The binder covers a surface of the phage head-tail adaptor made of strands rich in threonine and isoleucine, together with a helical stretch and loops that carry both hydrophobic and charged side chains. It is a helical minibinder of 67 residues that meets this surface with its second and third helices.

Target sequence: MPLIQTGNLNQRIKFVRDTTVKDEDGQVVPTSTTILTCWASVQTQRLNDIKTSIGTALEGTLTFIIRYQQKSELTNDMKVRWNGKTFEIITITKGEFAKDFTTIIAKEVSK

Starting binder: ESEAERLQRRLKSLPEKEAIRAFLVFQAGIQALEFASGGSEDLSKSEFSRIKNRAARFVLRDLARNQ

Backbone model:
């Protein structure tokens, strides 16, 4: 019997931060730094329960559920990498709905 | 009238961007509470209604604080 009986954190995700650095020539170039790698549950939007005129504007939005206790502080300027895709963070809610978990609402970035 | 019903009416009165954010927080709250309860497959209608109202209550309070 698994130790965790409530849902499964079975997806590996990364939180990254895009910053800039100077190269050898003094040019400012973008870089991406991994801040945290952790296990998550990936939840799709449940459109059938609440349909509004804004429902279609929310396409591409996922909820990531992770444990509350993490090695690094998470902030809204970070992005999530999962399944070969990058997501911009909309909201982080730490322990407000379920005390042991943090939720991250994020929208897929179009390249 | 339940908290979930009040939230639905409140969303109609908000500017579009605020309504979208509030809806996303509401949905994430439902998902987190369902996850903590062992997933949605085994929840009764009354259990799900309580989860919706807990999530709605939080969102309504959050909206009131940001005014």
């Amino acid at each position: 019997m698994p130790l965790i009986q409530t849902g499964n954190l079975n997806q590996r995700i990364k939180f990254v931060r895009d910053t800039t650095v100077k190269d050898e020539d003094g040019q400012v170039v973008p870089t991406s730094t991994t801040i945290l790698t952790c296990w998550a549950s990936v939840q799709t939007q449940r459109l059938n329960d609440i349909k509004t005129s804004i429902g279609t504007a929310l396409e591409g939005t996922l909820t990531f559920i992770i444990r509350y206790q993490q090695k690094s502080e998470l902030t809204n300027d970070m992005k999530v990498r999962w399944n070969g895709k990058t997501f911009e963070i909309i909201t982080i809610t730490k322990g407000e709905f379920a005390k042991d978990f943090t939720t991250i609402i994020a929208k897929e970035v179009s390249k | 009238e339940s908290e979930a019903e009040r939230l639905q009416r409140r969303l109609k009165s908000l500017p579009e961007k605020e309504a979208i954010r509030a809806f996303l927080v509401f949905q994430a709250g439902i998902q987190a509470l369902e996850f903590a309860s062992g997933g949605s497959e085994d929840l009764s209608k009354s259990e799900f209604s309580r989860i919706k109202n807990r999530a709605a209550r939080f969102v309504l309070r959050d909206l009131a604080r940001n005014q």

All structures and binding outcomes here are computer predictions, not measurements. Each trial mutates the incumbent, the best binder so far, and is compared with it.

## Trial 1: F23L

Q: Consider F23L in helix 2, where the binder's phenylalanine rests against target I50, I54 and L58. Does it raise, lower or preserve predicted binding?

A: It preserves it, and the starting design remains the incumbent. Leucine reaches only target I54, which suggests that the ring's wider coverage of this hydrophobic patch is dispensable.

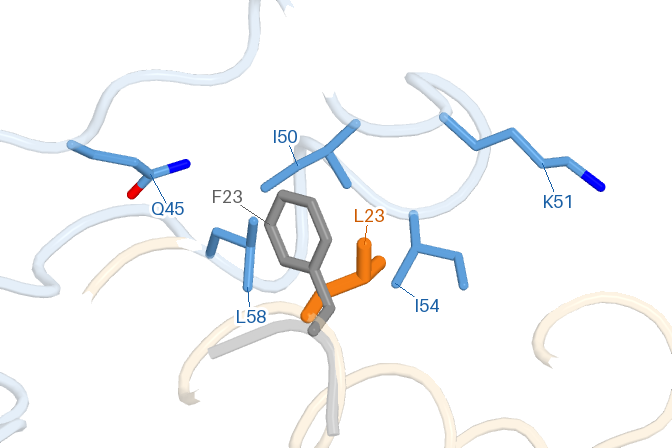
F23L near target I50, I54 and L58, with the old side chain in gray, the new one in orange and target residues in blue. These views use one predicted model apiece and draw its polar contacts as dashes; the text goes by what most predictions agree on, which may be fewer bonds.

## Trial 2: F26W

Q: Binder F26, in helix 2, has no lasting contact with the target. Would the modelled binding be better or worse after F26W?

A: Neither, it should be similar, so the incumbent stays. Tryptophan also finds no steady partner. Elsewhere, gains such as a hydrogen bond from binder E16 to target S53 may offset binder Q27 losing target Q45 and R46.

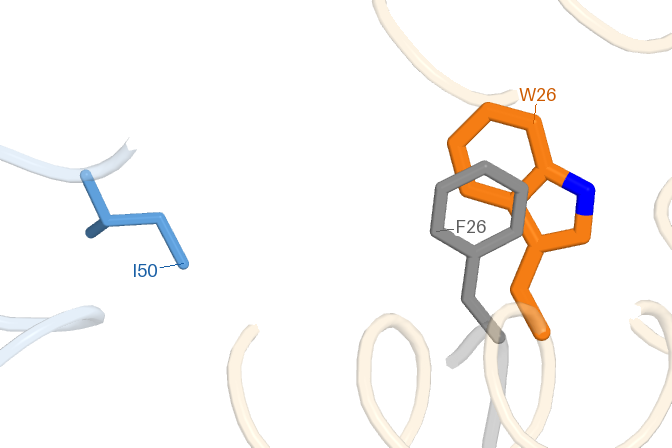
F26W beside target I50.

## Trial 3: F23W

Q: F23W enlarges the binder ring that lies on target I50, I54 and L58. Does it favour or disfavour predicted binding?

A: Neither, it seems, and F23 stays. Tryptophan keeps target I50 and L58 but misses I54. Binder R54 gains a hydrogen bond to the backbone of target F97, while binder Q27 loses its contacts. Position 23 appears to tolerate hydrophobic side chains of different sizes.

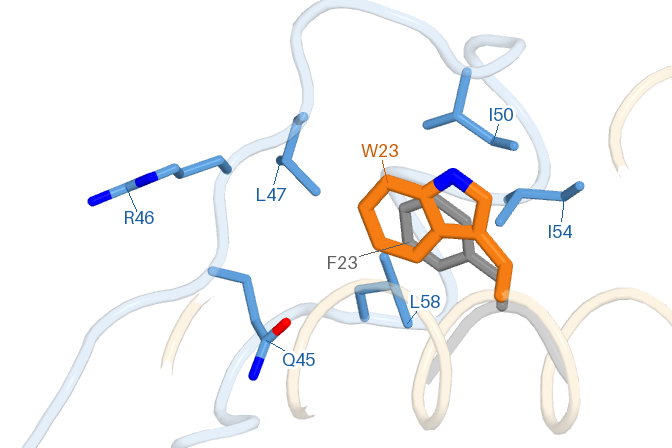
F23W with target I50, I54 and L58.

## Trial 4: F35Y

Q: Binder F35, in helix 2, sits among target G7, N8, L9, S41, I65 and F101. Can the F35Y variant out-bind the incumbent in the prediction?

A: No, it falls short and is dropped. Tyrosine keeps most of that packing and hydrogen bonds to the backbone of target N8 and L9, while binder A32 loses target F97. The new bonds may not repay the cost of stripping water from a hydroxyl and fitting it into a partly hydrophobic pocket.

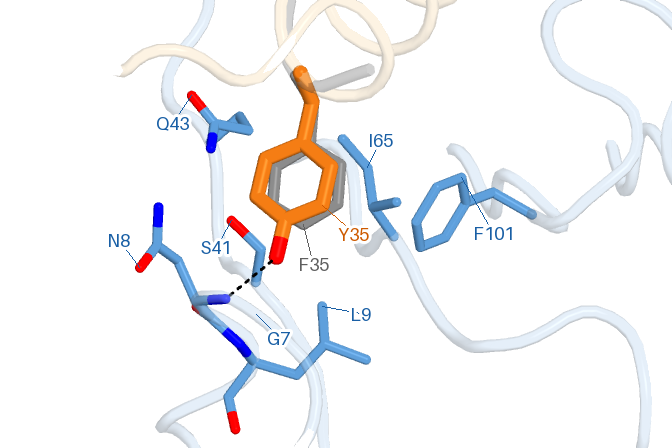
F35Y among target N8, L9, I65 and F101.

## Trial 5: F35L

Q: Would you expect F35L, which removes the aromatic ring from that same pocket, to loosen the binder's hold?

A: No, the predicted hold tightens, and this variant becomes the incumbent. Leucine touches just target G7, I65 and F101. Binder Q31 also loses its hydrogen bond to target T63, and binder A32 its packing against target F97. These losses do not explain the gain, though a smaller nonpolar side chain may fit with less strain.

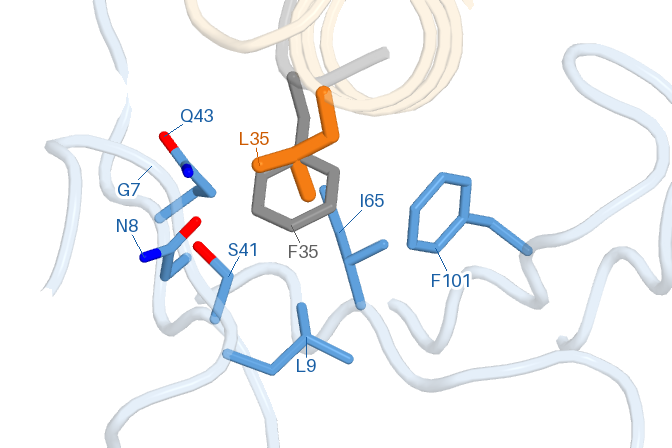
F35L among target G7, I65 and F101.

## Trial 6: D62R

Q: Consider D62R in helix 3, where the binder's aspartate has no steady target partner. Does it raise, lower or preserve computed binding?

A: It preserves it, leaving the incumbent in place. Arginine only grazes target T91 and T93, and neither offers it an opposite charge.

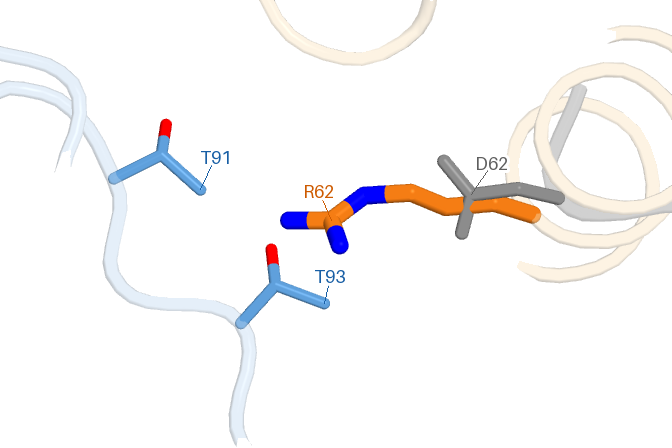
D62R near target T91 and T93.

## Trial 7: A4R and F58I

Q: Binder A4, in helix 1, makes no regular target contact, while F58, in helix 3, lies against target E96 and F97. Do A4R and F58I together favour or disfavour predicted binding?

A: They favour it, and both are carried forward. R4 stays off the target, and I58 keeps the old partners. Binder A55 and V59 now meet target F97, binder D62 comes near the like-charged target E96, and binder Q27 eases away from target Q45. The smaller isoleucine may let helix 3 settle closer, but neither mutation is tested alone.

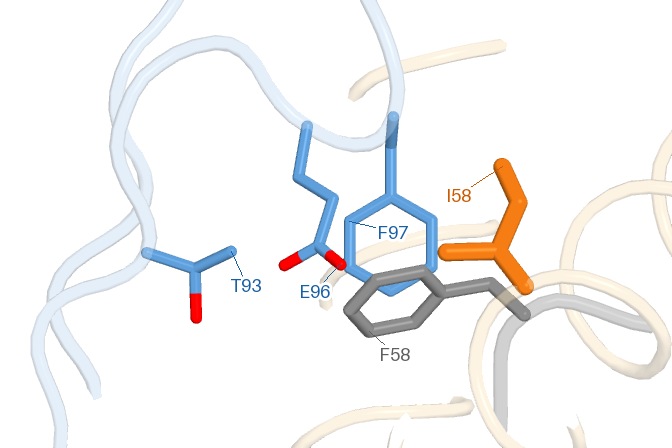
F58I beside target E96 and F97.

## Trial 8: E34Q and I58M

Q: Binder E34, in helix 2, forms a salt bridge with target R46, and binder I58 touches target E96 and F97. Is a variant with E34Q and I58M predicted to out-bind the incumbent?

A: No, it falls far short and is discarded. Q34 has no stable contact, whereas M58 keeps its predecessor's partners and binder Q27 gains packing against target R46. The lost salt bridge is the likelier cause, although the methionine may contribute.

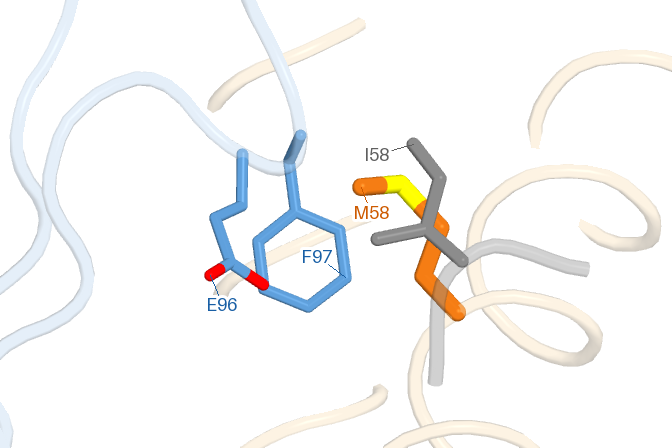
I58M beside target E96 and F97.

## Trial 9: L63I

Q: Binder L63, in helix 3, has no sustained target contact. Would you expect L63I to loosen the hold?

A: No, the modelled hold is about the same, and L63 stays. Isoleucine is chemically similar and does not engage the target either.

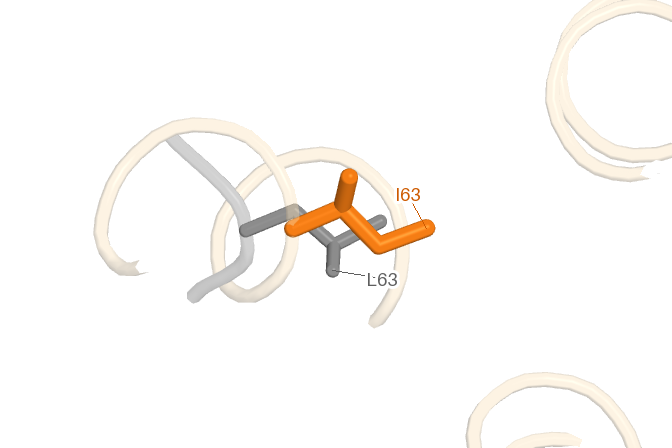
L63I, with no target residue close enough to draw.

## Trial 10: Q27L

Q: Consider Q27L in helix 2, where the binder's glutamine now only brushes target Q45 and R46. Does it raise, lower or preserve predicted binding?

A: It lowers it, so Q27 stays. Leucine leans on target Q45, and binder Q31 regains its hydrogen bond to target T63. This polar spot probably suits glutamine, which can hydrogen bond to the backbone of target R46, as it does in the starting design.

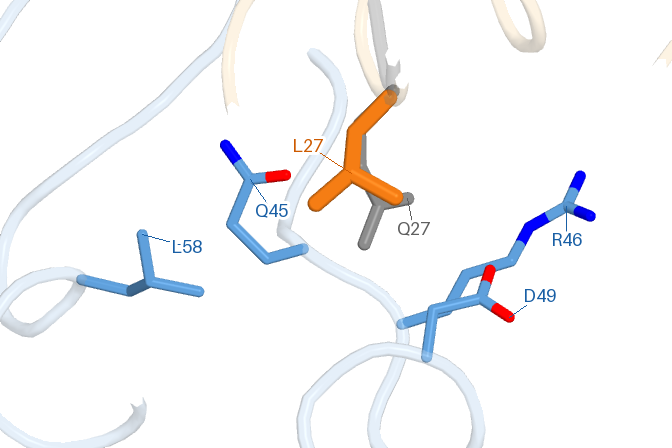
Q27L near target Q45 and R46.

## Trial 11: D62R

Q: In the present incumbent, binder D62 lies close to another negative charge, target E96. Would the computed binding be better or worse after D62R?

A: Better, and the mutation joins the incumbent. Binder R62 and R65 both form salt bridges with target E96, so attraction plausibly replaces repulsion. The same mutation makes little difference in trial 6, before A4R and F58I bring this position near the glutamate. A mutation's value can depend on the rest of the design.

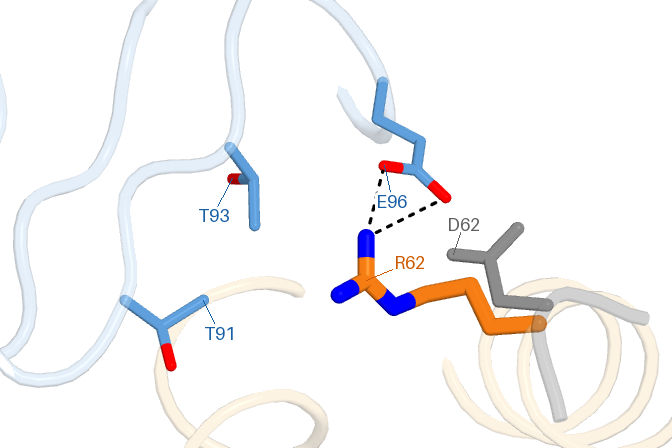
D62R with target T91, T93 and E96.

## Trial 12: Q8F

Q: Binder Q8, in helix 1, has no consistent target partner. Does Q8F favour or disfavour predicted binding?

A: Neither, it seems, and the incumbent stands. Phenylalanine also makes no lasting contact, so its hydrophobic surface presumably adds nothing to the interface.

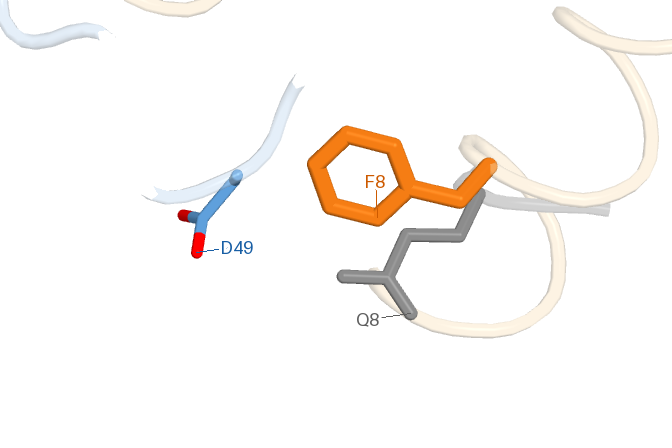
Q8F near target D49.

## Trial 13: A32M and S40Y

Q: Binder A32, in helix 2, lightly touches target I65, F97, A98, F101 and T103, and binder S40, in a loop, skims target T6. Can a variant with A32M and S40Y out-bind the incumbent in the prediction?

A: No, it falls far short, and neither is kept. M32 presses against the alanine's neighbours plus target I4, while Y40 has no steady contact. Some polar contacts form elsewhere, but binder A36 loses target F101 and binder A55 loses target F97. Methionine may wedge the surfaces apart, though its effect cannot be separated from that of S40Y.

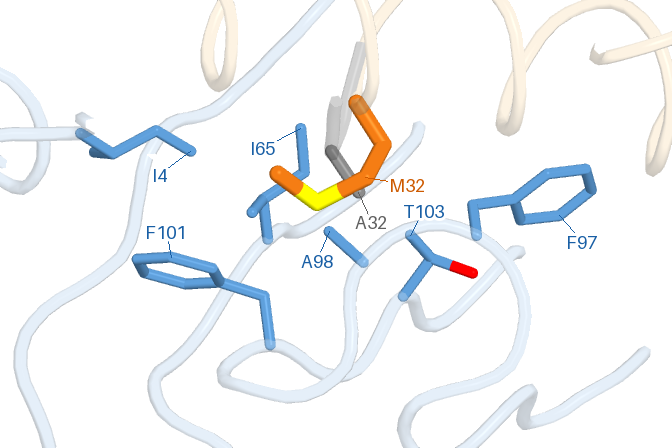
A32M among target I4, I65, F97, A98, F101 and T103.

## Trial 14: E41P

Q: Binder E41 sits in a loop without steady target contact. Would you expect E41P to loosen the hold?

A: No, the predicted hold is much the same, and E41 stays. Proline stays off the target too, and the loop seems to tolerate its rigidity. A salt bridge appears between binder K52 and target D49 without evident benefit.

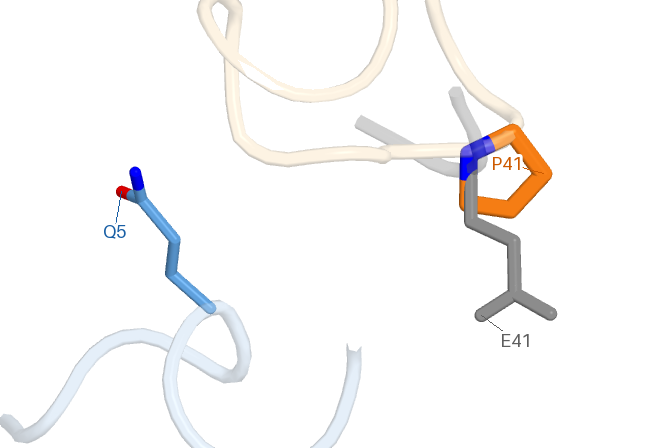
E41P near target Q5.

## Trial 15: A28M and R62N

Q: Binder A28, in helix 2, nestles against target T103 and I105, and binder R62 pairs with target E96. Would the modelled binding be better or worse after A28M and R62N?

A: Far worse, apparently, so the incumbent remains. M28 extends its reach to target T63, T93 and F97. N62 hydrogen bonds to target E96, but the salt bridges from binder positions 62 and 65 vanish. Crowding at the strands, lost charge pairing or both could be responsible.

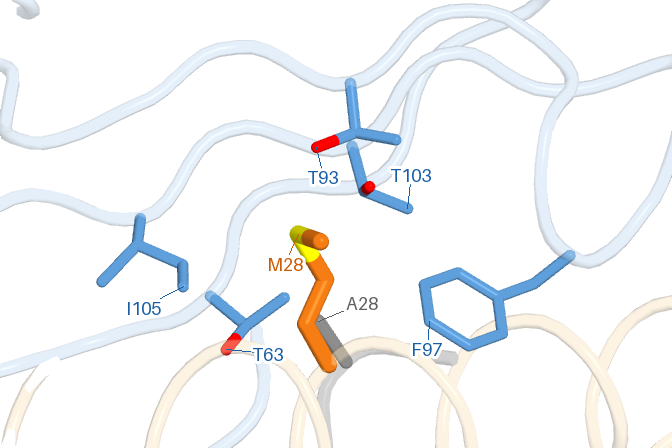
A28M among target T63, T93, F97, T103 and I105.

## Trial 16: F23L and R62E

Q: Binder F23 now rests on target I50 and L58, and binder R62 bridges to target E96. Do F23L and R62E together favour or disfavour predicted binding?

A: They strongly disfavour it and are dropped. L23 touches only target I54, and E62 puts a negative charge beside target E96. Since F23L alone changes little in trial 1, the charge reversal is the likelier cause, although that comparison uses an earlier design.

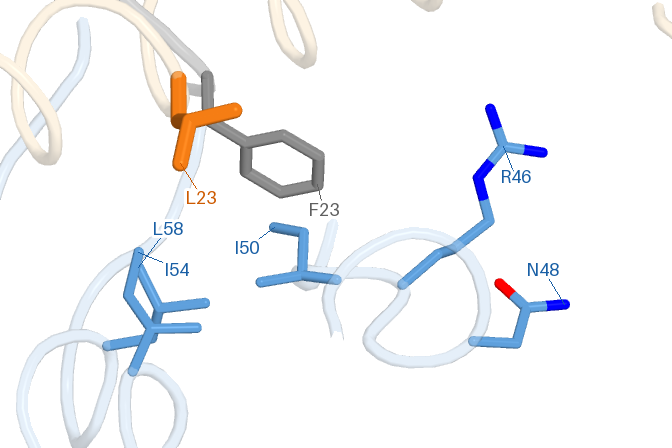
F23L with target I50, I54 and L58.

## The resulting design

The best design carries A4R, F35L, F58I and D62R. It is predicted to bind far better than the starting binder, and its interface is modelled with confidence.

Final binder: ESERERLQRRLKSLPEKEAIRAFLVFQAGIQALELASGGSEDLSKSEFSRIKNRAARIVLRRLARNQ

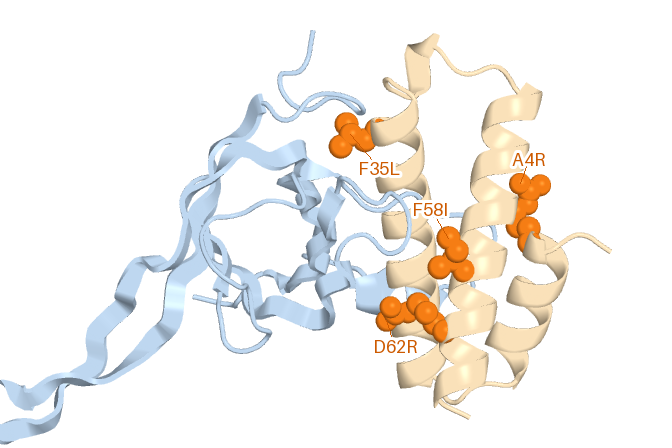
The whole final complex, with the target in pale blue, the binder in pale orange and side chains that differ from the start as orange spheres.

The predictions favour a binder whose helix 2 presents a hydrophobic face. Binder I20, F23 and L24 cover the patch around target I50, I54 and L58, and position 23 accepts leucine or tryptophan as well. Binder V25 and L33 meet target F97. At position 35, facing target I65 and F101, leucine does better than phenylalanine, and tyrosine does worse. Alongside this face, binder Q27 and Q31 hydrogen bond to the target backbone, and E34 pairs with target R46.

On helix 3, the favoured arrangement sets aliphatic A55, I58 and V59 against target F97, with positive R62 and R65 beside target E96. The predictions argue against a negative charge at binder position 62 and against leucine at 27. Less firmly, because the evidence comes from paired mutations, they favour keeping the negative charge at 34 and avoiding bulk at 28 and 32.